A glutamate on a short helix stood out in the site on the target, a carbohydrate-binding domain-containing protein from Leeuwenhoekiella: four residues of the starting nanobody's CDR2 gathered around it. All structures here were computed, and every binding outcome is a prediction drawn from a modeled interface, not a measurement.

Target sequence: MKYLILFLLSLIFIACKSDDTPPPLFVKNTAVYQPINKAVTAPKIDGNPNDPAWNKTSWLPLNQLWLGEKQTENIRYKLAWTPDALYVLVKFDTYIPVINSGNNPLKNFKEQDRLLVYLDENNSGGTYANDHSAFAYQVLPNGFTLDFDNQGKTTSYNHISNRMMRNGKSTIWELKISVFDETYCDDQPNEAVKLTAGKKLGFALAFLKVNPEEEPDTILGSLEIPEDYEGRIEIDSGLFGTLQLEE

Starting nanobody: EVQLLESGGGEVQPGGSLRLSCAASGFTFKLYSMSWYRQAPGKQREWVSTILRRGTTKYAESVKGRFTISRDNAKNTLYLQMSSLRAEDTAVYYCAKEGLPHWPLYRGTETYWGQGTLVTVKP

The two are predicted to dock like this:
Amino acid sequence: MKYLILFLLSLIFIACKSDDTPPPLFVKNTAVYQPINKAVTAPKIDGNPNDPAWNKTSWLPLNQLWLGEKQTENIRYKLAWTPDALYVLVKFDTYIPVINSGNNPLKNFKEQDRLLVYLDENNSGGTYANDHSAFAYQVLPNGFTLDFDNQGKTTSYNHISNRMMRNGKSTIWELKISVFDETYCDDQPNEAVKLTAGKKLGFALAFLKVNPEEEPDTILGSLEIPEDYEGRIEIDSGLFGTLQLEE
Amino acid sequence: EVQLLESGGGEVQPGGSLRLSCAASGFTFKLYSMSWYRQAPGKQREWVSTILRRGTTKYAESVKGRFTISRDNAKNTLYLQMSSLRAEDTAVYYCAKEGLPHWPLYRGTETYWGQGTLVTVKP
Repeated sequence: MKYLILFLLSLIFIACKSDDTPPPLFVKNTAVYQPINKAVTAPKIDGNPNDPAWNKTSWLPLNQLWLGEKQTENIRYKLAWTPDALYVLVKFDTYIPVINSGNNPLKNFKEQDRLLVYLDENNSGGTYANDHSAFAYQVLPNGFTLDFDNQGKTTSYNHISNRMMRNGKSTIWELKISVFDETYCDDQPNEAVKLTAGKKLGFALAFLKVNPEEEPDTILGSLEIPEDYEGRIEIDSGLFGTLQLEE
Repeated sequence: EVQLLESGGGEVQPGGSLRLSCAASGFTFKLYSMSWYRQAPGKQREWVSTILRRGTTKYAESVKGRFTISRDNAKNTLYLQMSSLRAEDTAVYYCAKEGLPHWPLYRGTETYWGQGTLVTVKP
């Protein structure tokens, strides 16, 4: 969907020959592999980084520049899982993500900082431009979660519960992510997958810092993306890393 | 406002060389992919070469091995070194600031064009 819309828009620039052909689908990324431990108890989504549920987890850096300019802010994240959900905790040492308090996230989301969460339930790779074989969520600080539906329309989803809060000089953003497989359909009820030890998920995380000056936004990701694949993570789940769920 | 000012065009004999320059202003040059396109008389504009912001280069098959694209981010300048020029290289050459087509909901996805500089390779 996103890729087809971009490609169609490129062709609409039209009387010009635009032959910068997109690179082929990325061969499934095996270089990024992250074991994650089951939480003893489900983390509360309350912005408290000291919840015992995070005790068996390690901090990971969110520092790979996908777009924009290098940043000095130290952004780190933790991962945990339970049978019901994947959990993410993000910490900003001093930066306070920009919140747009407007009433309509479908109109205002481009004007606020946000987390990007990429999930491929069966770790298969491949295109997801036309379906929900993977998801590319935009998580807003005000609680909404957006992605494209199967018609290419930006749509609000209830797949991610989240809370962002100050903690001293730091900012903490906690996410509870319901995981859906490729059978997900926008026009019917869907059930989240139950997670089990031994399961592999395709996963990537990024922070998007909005640039109000019409320059490119800054995007800091959890993994490297080759330069000729920039932006393609939105449609090519081969670029995702692998989470290995462990007891 | 985006401005792209090409220079360095002119007449040259077959087998000769030219270096095109494009002075850019009105945007943060280092953050964008930059390209050269050309349009021969009576033909559609065609892609020649692209340089990505971190230096990865791509070339049309018709110019591979003869043309070299480069950029100087400190001077906000794009270059095209053309060598082994042929009559079929005769065209108006355009500098382009590429949009960000892989980020569909991000602003700034439009391509912007310069005025062009004429390169003539004598028969």

Numbering runs sequentially along each chain, not by an antibody scheme, and makes that glutamate Glu227. Each mutant was compared with the reference, the best design up to that point.

## Mutant 1: R53L

The CDR2 swap R53L was predicted to weaken binding. The binder's Arg53 had formed a salt bridge with target Glu230 and hydrogen-bonded to the backbone of Trp66, while its own backbone bonded to Glu227. Leucine can make neither side-chain interaction, which may explain why the mutant could not be placed reliably.

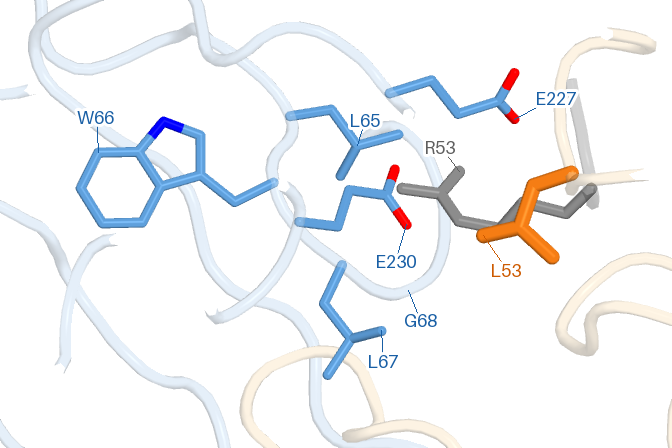
R53L is overlaid on the reference pose near target Trp66, Glu227 and Glu230, with the old side chain gray, the new one orange and target residues blue. These views use one predicted model apiece and draw its polar contacts as dashes; the discussion ignores those that don't recur across predictions.

## Mutant 2: R54N

With R54N, predicted binding was reduced. The binder's Arg54 had lain against target Glu227, holding it with a salt bridge and a backbone hydrogen bond. No dependable pose emerged with asparagine, which probably lacked the necessary reach and charge.

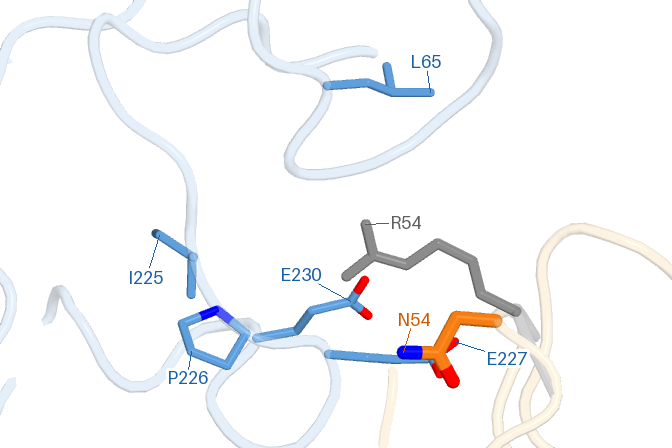
R54N is overlaid on the reference pose beside target Pro226, Glu227 and Glu230.

## Mutant 3: T56N

T56N was predicted to impair binding. The binder's Thr56 had hydrogen-bonded to target Glu227 through both backbone and hydroxyl. Asparagine is also polar, yet the complex became uncertain, suggesting that the donor's exact position mattered.

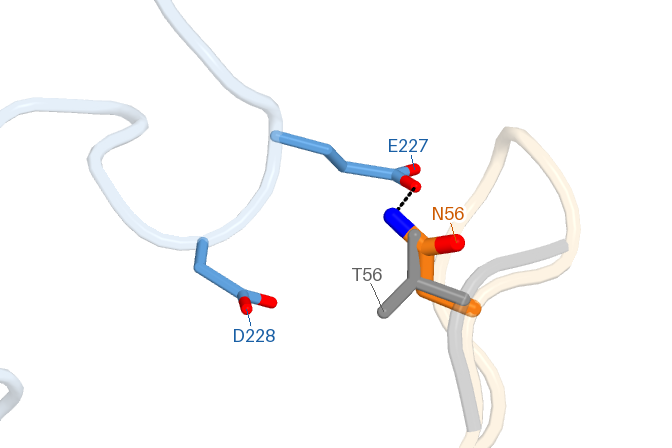
T56N is shown beside target Glu227 and Asp228.

## Mutant 4: H102F and P104G

Together, the CDR3 swaps H102F and P104G reduced predicted binding. The binder's His102 had rested against target Gly231 and Arg232, and its Pro104 against target Phe148. The mutant gave up a polar ring and a backbone restraint at once, and had no trustworthy pose to show the effect of either.

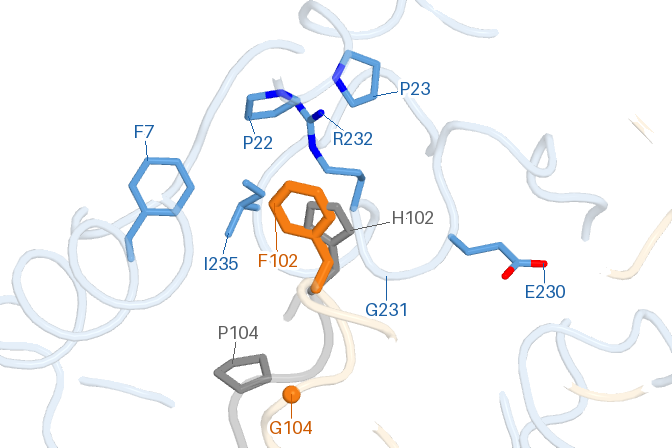
H102F and P104G are shown with target residues including Glu230, Gly231 and Arg232.

## Mutant 5: R54S

Predicted binding fell with R54S. Serine could not reproduce the arginine's salt bridge to target Glu227, and the binding geometry was left unresolved. Like asparagine, it suggested that polarity was no substitute for a long, positive side chain here.

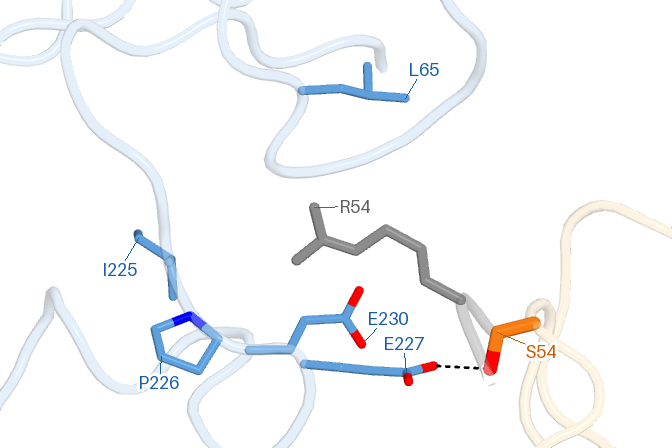
R54S is shown near target Pro226, Glu227 and Glu230.

## Mutant 6: P104G

On its own, P104G was predicted to weaken binding. Glycine removed the ring that had touched target Phe148 and probably loosened CDR3, leaving no convincing pose. This swap could therefore account for the earlier double mutant's result, although H102F remained untested alone.

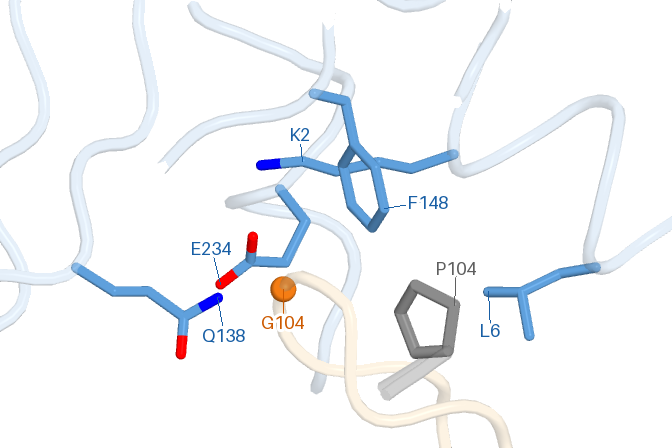
P104G is overlaid on the reference pose near target Gln138, Phe148 and Glu234.

## Mutant 7: Y106S

Y106S left predicted binding essentially unchanged. In CDR3, Tyr106 had hydrogen-bonded to the target backbone at Glu215 and Asp217 and leaned on Pro216 and Asp217. Serine still touched Asp217 and hydrogen-bonded to it.

Elsewhere, binder Trp103 gained contact with target Trp66 and Ile233, and the backbone of binder Pro104 bonded to target Lys110, while binder Lys30 lost its salt bridge to target Glu69. Gains and losses apparently balanced, and the starting design remained the reference.

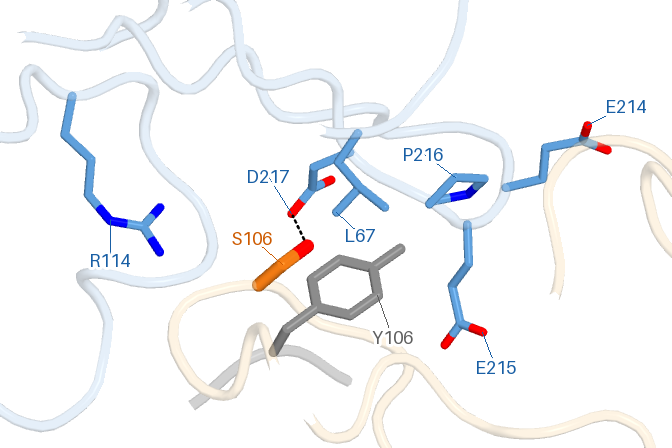
Y106S is shown beside target Glu215, Pro216 and Asp217.

## Mutant 8: L31T and W103L

Pairing L31T in CDR1 with W103L in CDR3 was predicted to impair binding. The binder's Leu31 had covered target Gly68, Glu69 and Pro216, and its Trp103 had met target Ile219 and Gly231. Both swaps removed nonpolar surface, but the resulting model was too uncertain to interpret, and neither could be blamed individually.

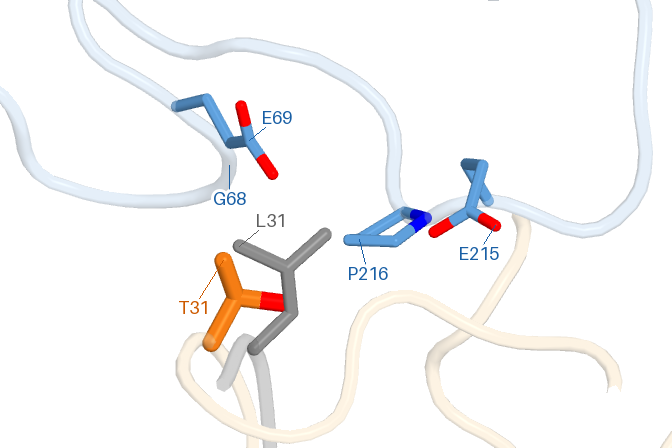
L31T is shown near target Gly68, Glu69 and Pro216.

## Mutant 9: R53F

R53F reduced predicted binding. Phenylalanine offered bulk but no charge for target Glu230 and no donor for the Trp66 backbone, and the nanobody found no well-defined position. Both hydrophobic replacements thus pointed to the value of arginine's polar tip.

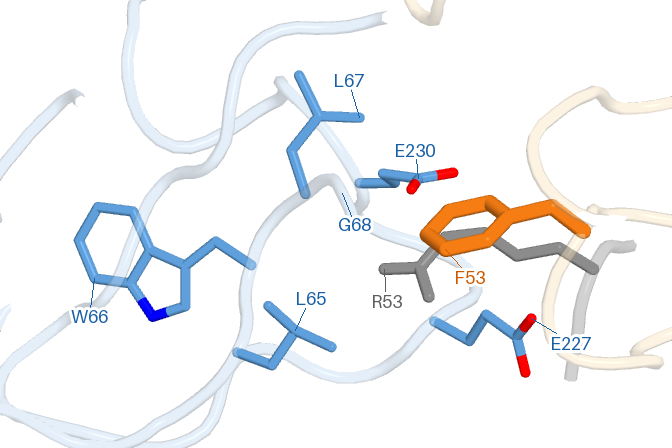
R53F is shown near target Trp66, Glu227 and Glu230.

## Mutant 10: K30R and Y106V

Pairing K30R with Y106V was predicted to strengthen binding. In CDR1, Arg30 preserved the salt bridge to target Glu69. Binder Val106 exchanged tyrosine's contacts along target residues 215 to 217 for nonpolar contact with Leu67.

Binder Trp103 also gained target Trp66 and Ile233, and framework Trp47 reached target Ser18, while binder Leu31 and His102 lost target Gly68 and Arg232, respectively. Better hydrophobic fit may have helped, but neither swap was isolated. Both entered the new reference.

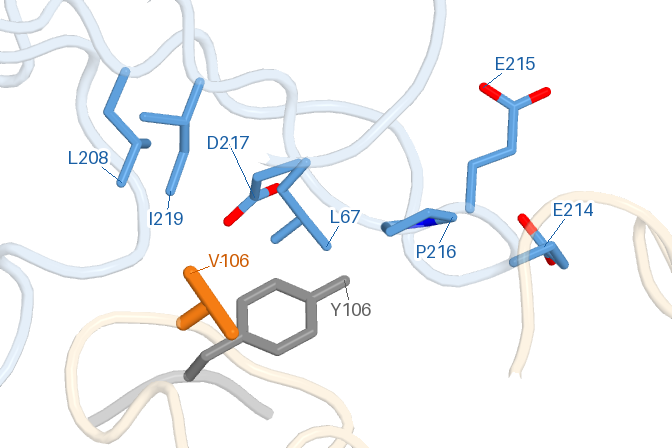
Y106V is shown near target Leu67, Pro216 and Asp217.

## Mutant 11: R30L and T56M

Predicted binding was reduced when R30L was combined with T56M. Binder Leu30 lost the salt bridge to target Glu69 and found no lasting partner. Binder Met56 touched target Asp228 instead of hydrogen-bonding to Glu227. Each swap took a polar partner from a carboxylate, so either could have been responsible, and neither was kept.

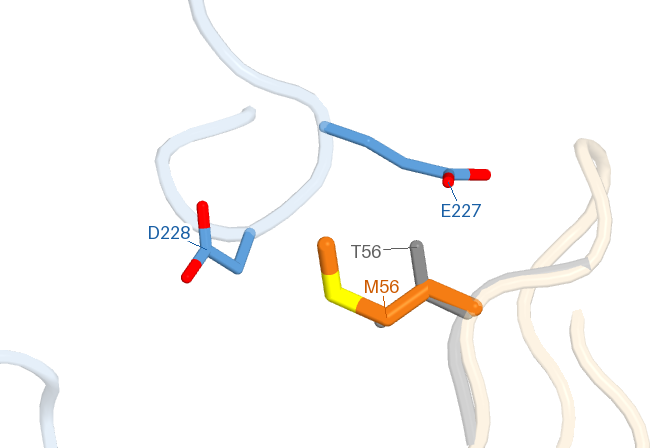
T56M is shown beside target Glu227 and Asp228.

## Mutant 12: W103P

W103P was predicted to improve binding. In the reference, binder Trp103 had spread across a target patch including Trp66, Leu67, Ile219 and Ile233, whereas proline made no persistent contact. Binder Pro101 now met target Leu67 and Glu230, binder Leu100 shifted from Leu67 to target Pro216, and binder Leu105 left target Phe148.

These contacts did not readily explain the gain, though proline may have favored a useful CDR3 shape. The swap was carried forward.

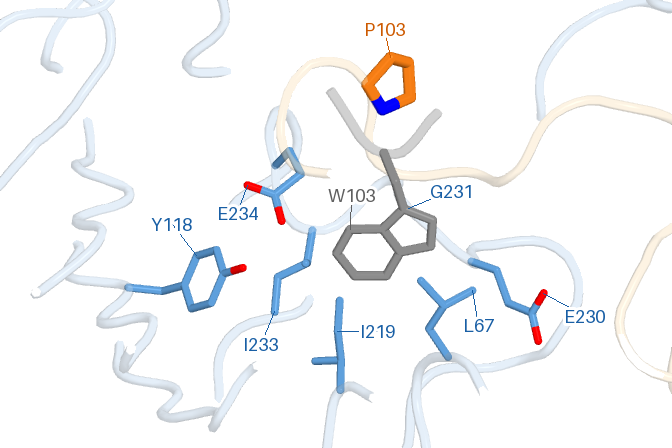
W103P is shown near target Leu67, Ile219, Gly231 and Ile233.

## Mutant 13: L100P

With L100P, predicted binding was improved. The binder's Leu100 had touched target Pro216, while proline sat against Leu67. The backbones of binder Pro103 and Val106 bonded to target Lys110, replacing the bond from Pro104, and Val106 moved from target Leu67 to Asp217. A stiffer loop plausibly presented its carbonyls better to the lysine. This mutant became the reference.

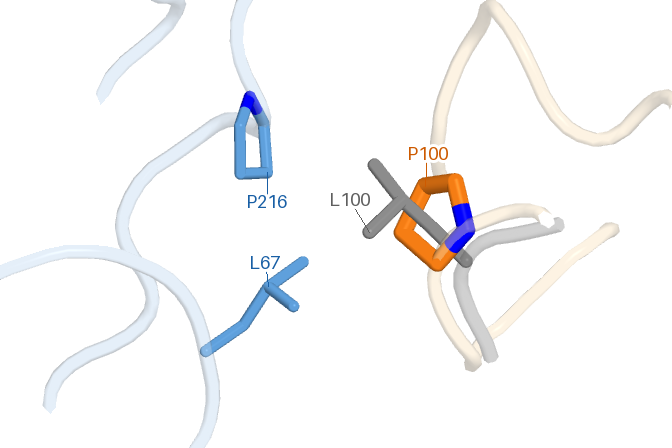
L100P is shown with target Leu67 and Pro216.

## Mutant 14: R54P

R54P was predicted to weaken binding greatly. Proline still touched target Glu227 and Glu230, but lost arginine's salt bridges to both and, having no amide hydrogen, the backbone bond to Glu227. Binder Arg53 also lost its backbone bond to Glu227, and binder His102 lost its bond to target Gly231 and its packing against Glu234. The disturbance apparently spread from CDR2 into CDR3, and the swap was discarded.

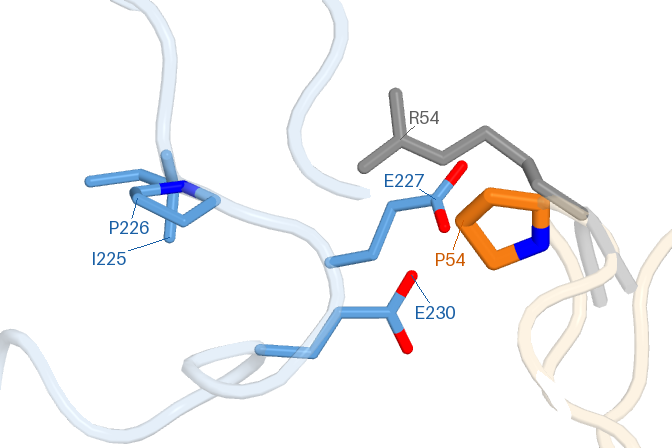
R54P is shown beside target Pro226, Glu227 and Glu230.

## The resulting design

The best design was mutant 13, carrying K30R, L100P, W103P and Y106V. Its predicted binding was greatly improved over the start, although its modeled interface was only moderately certain.

Final nanobody: EVQLLESGGGEVQPGGSLRLSCAASGFTFRLYSMSWYRQAPGKQREWVSTILRRGTTKYAESVKGRFTISRDNAKNTLYLQMSSLRAEDTAVYYCAKEGPPHPPLVRGTETYWGQGTLVTVKP

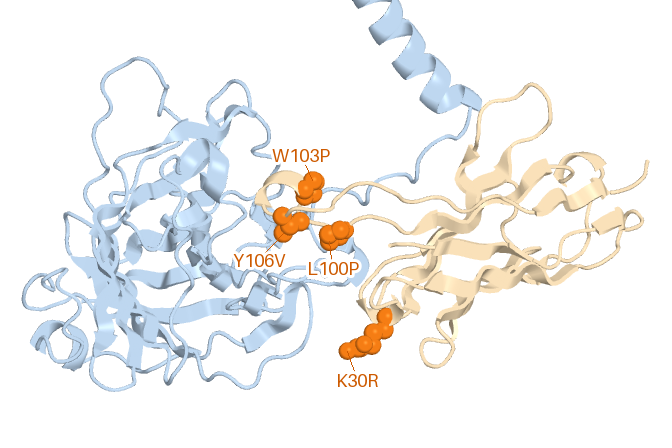
The final complex is shown with the target pale blue, the binder pale orange and side chains that differ from the start as orange spheres.

The predictions favored a binder that answered the target's glutamates: arginines at 53 and 54 and threonine at 56 for Glu227 and Glu230, and probably a positive side chain at 30 for Glu69. Binder Leu31 and Tyr32 covered target Pro216.

In CDR3, they favored prolines at 100, 103 and 104, in a loop that rested on target Leu67 and Phe148 and offered its backbone to Lys110, while binder His102 bonded to target Gly231 and Glu234. Large aromatic side chains were dispensable at 103 and 106. The changes to avoid, by these predictions, were hydrophobic residues at 53, asparagine at 56, glycine at 104 and uncharged residues at 54, especially proline.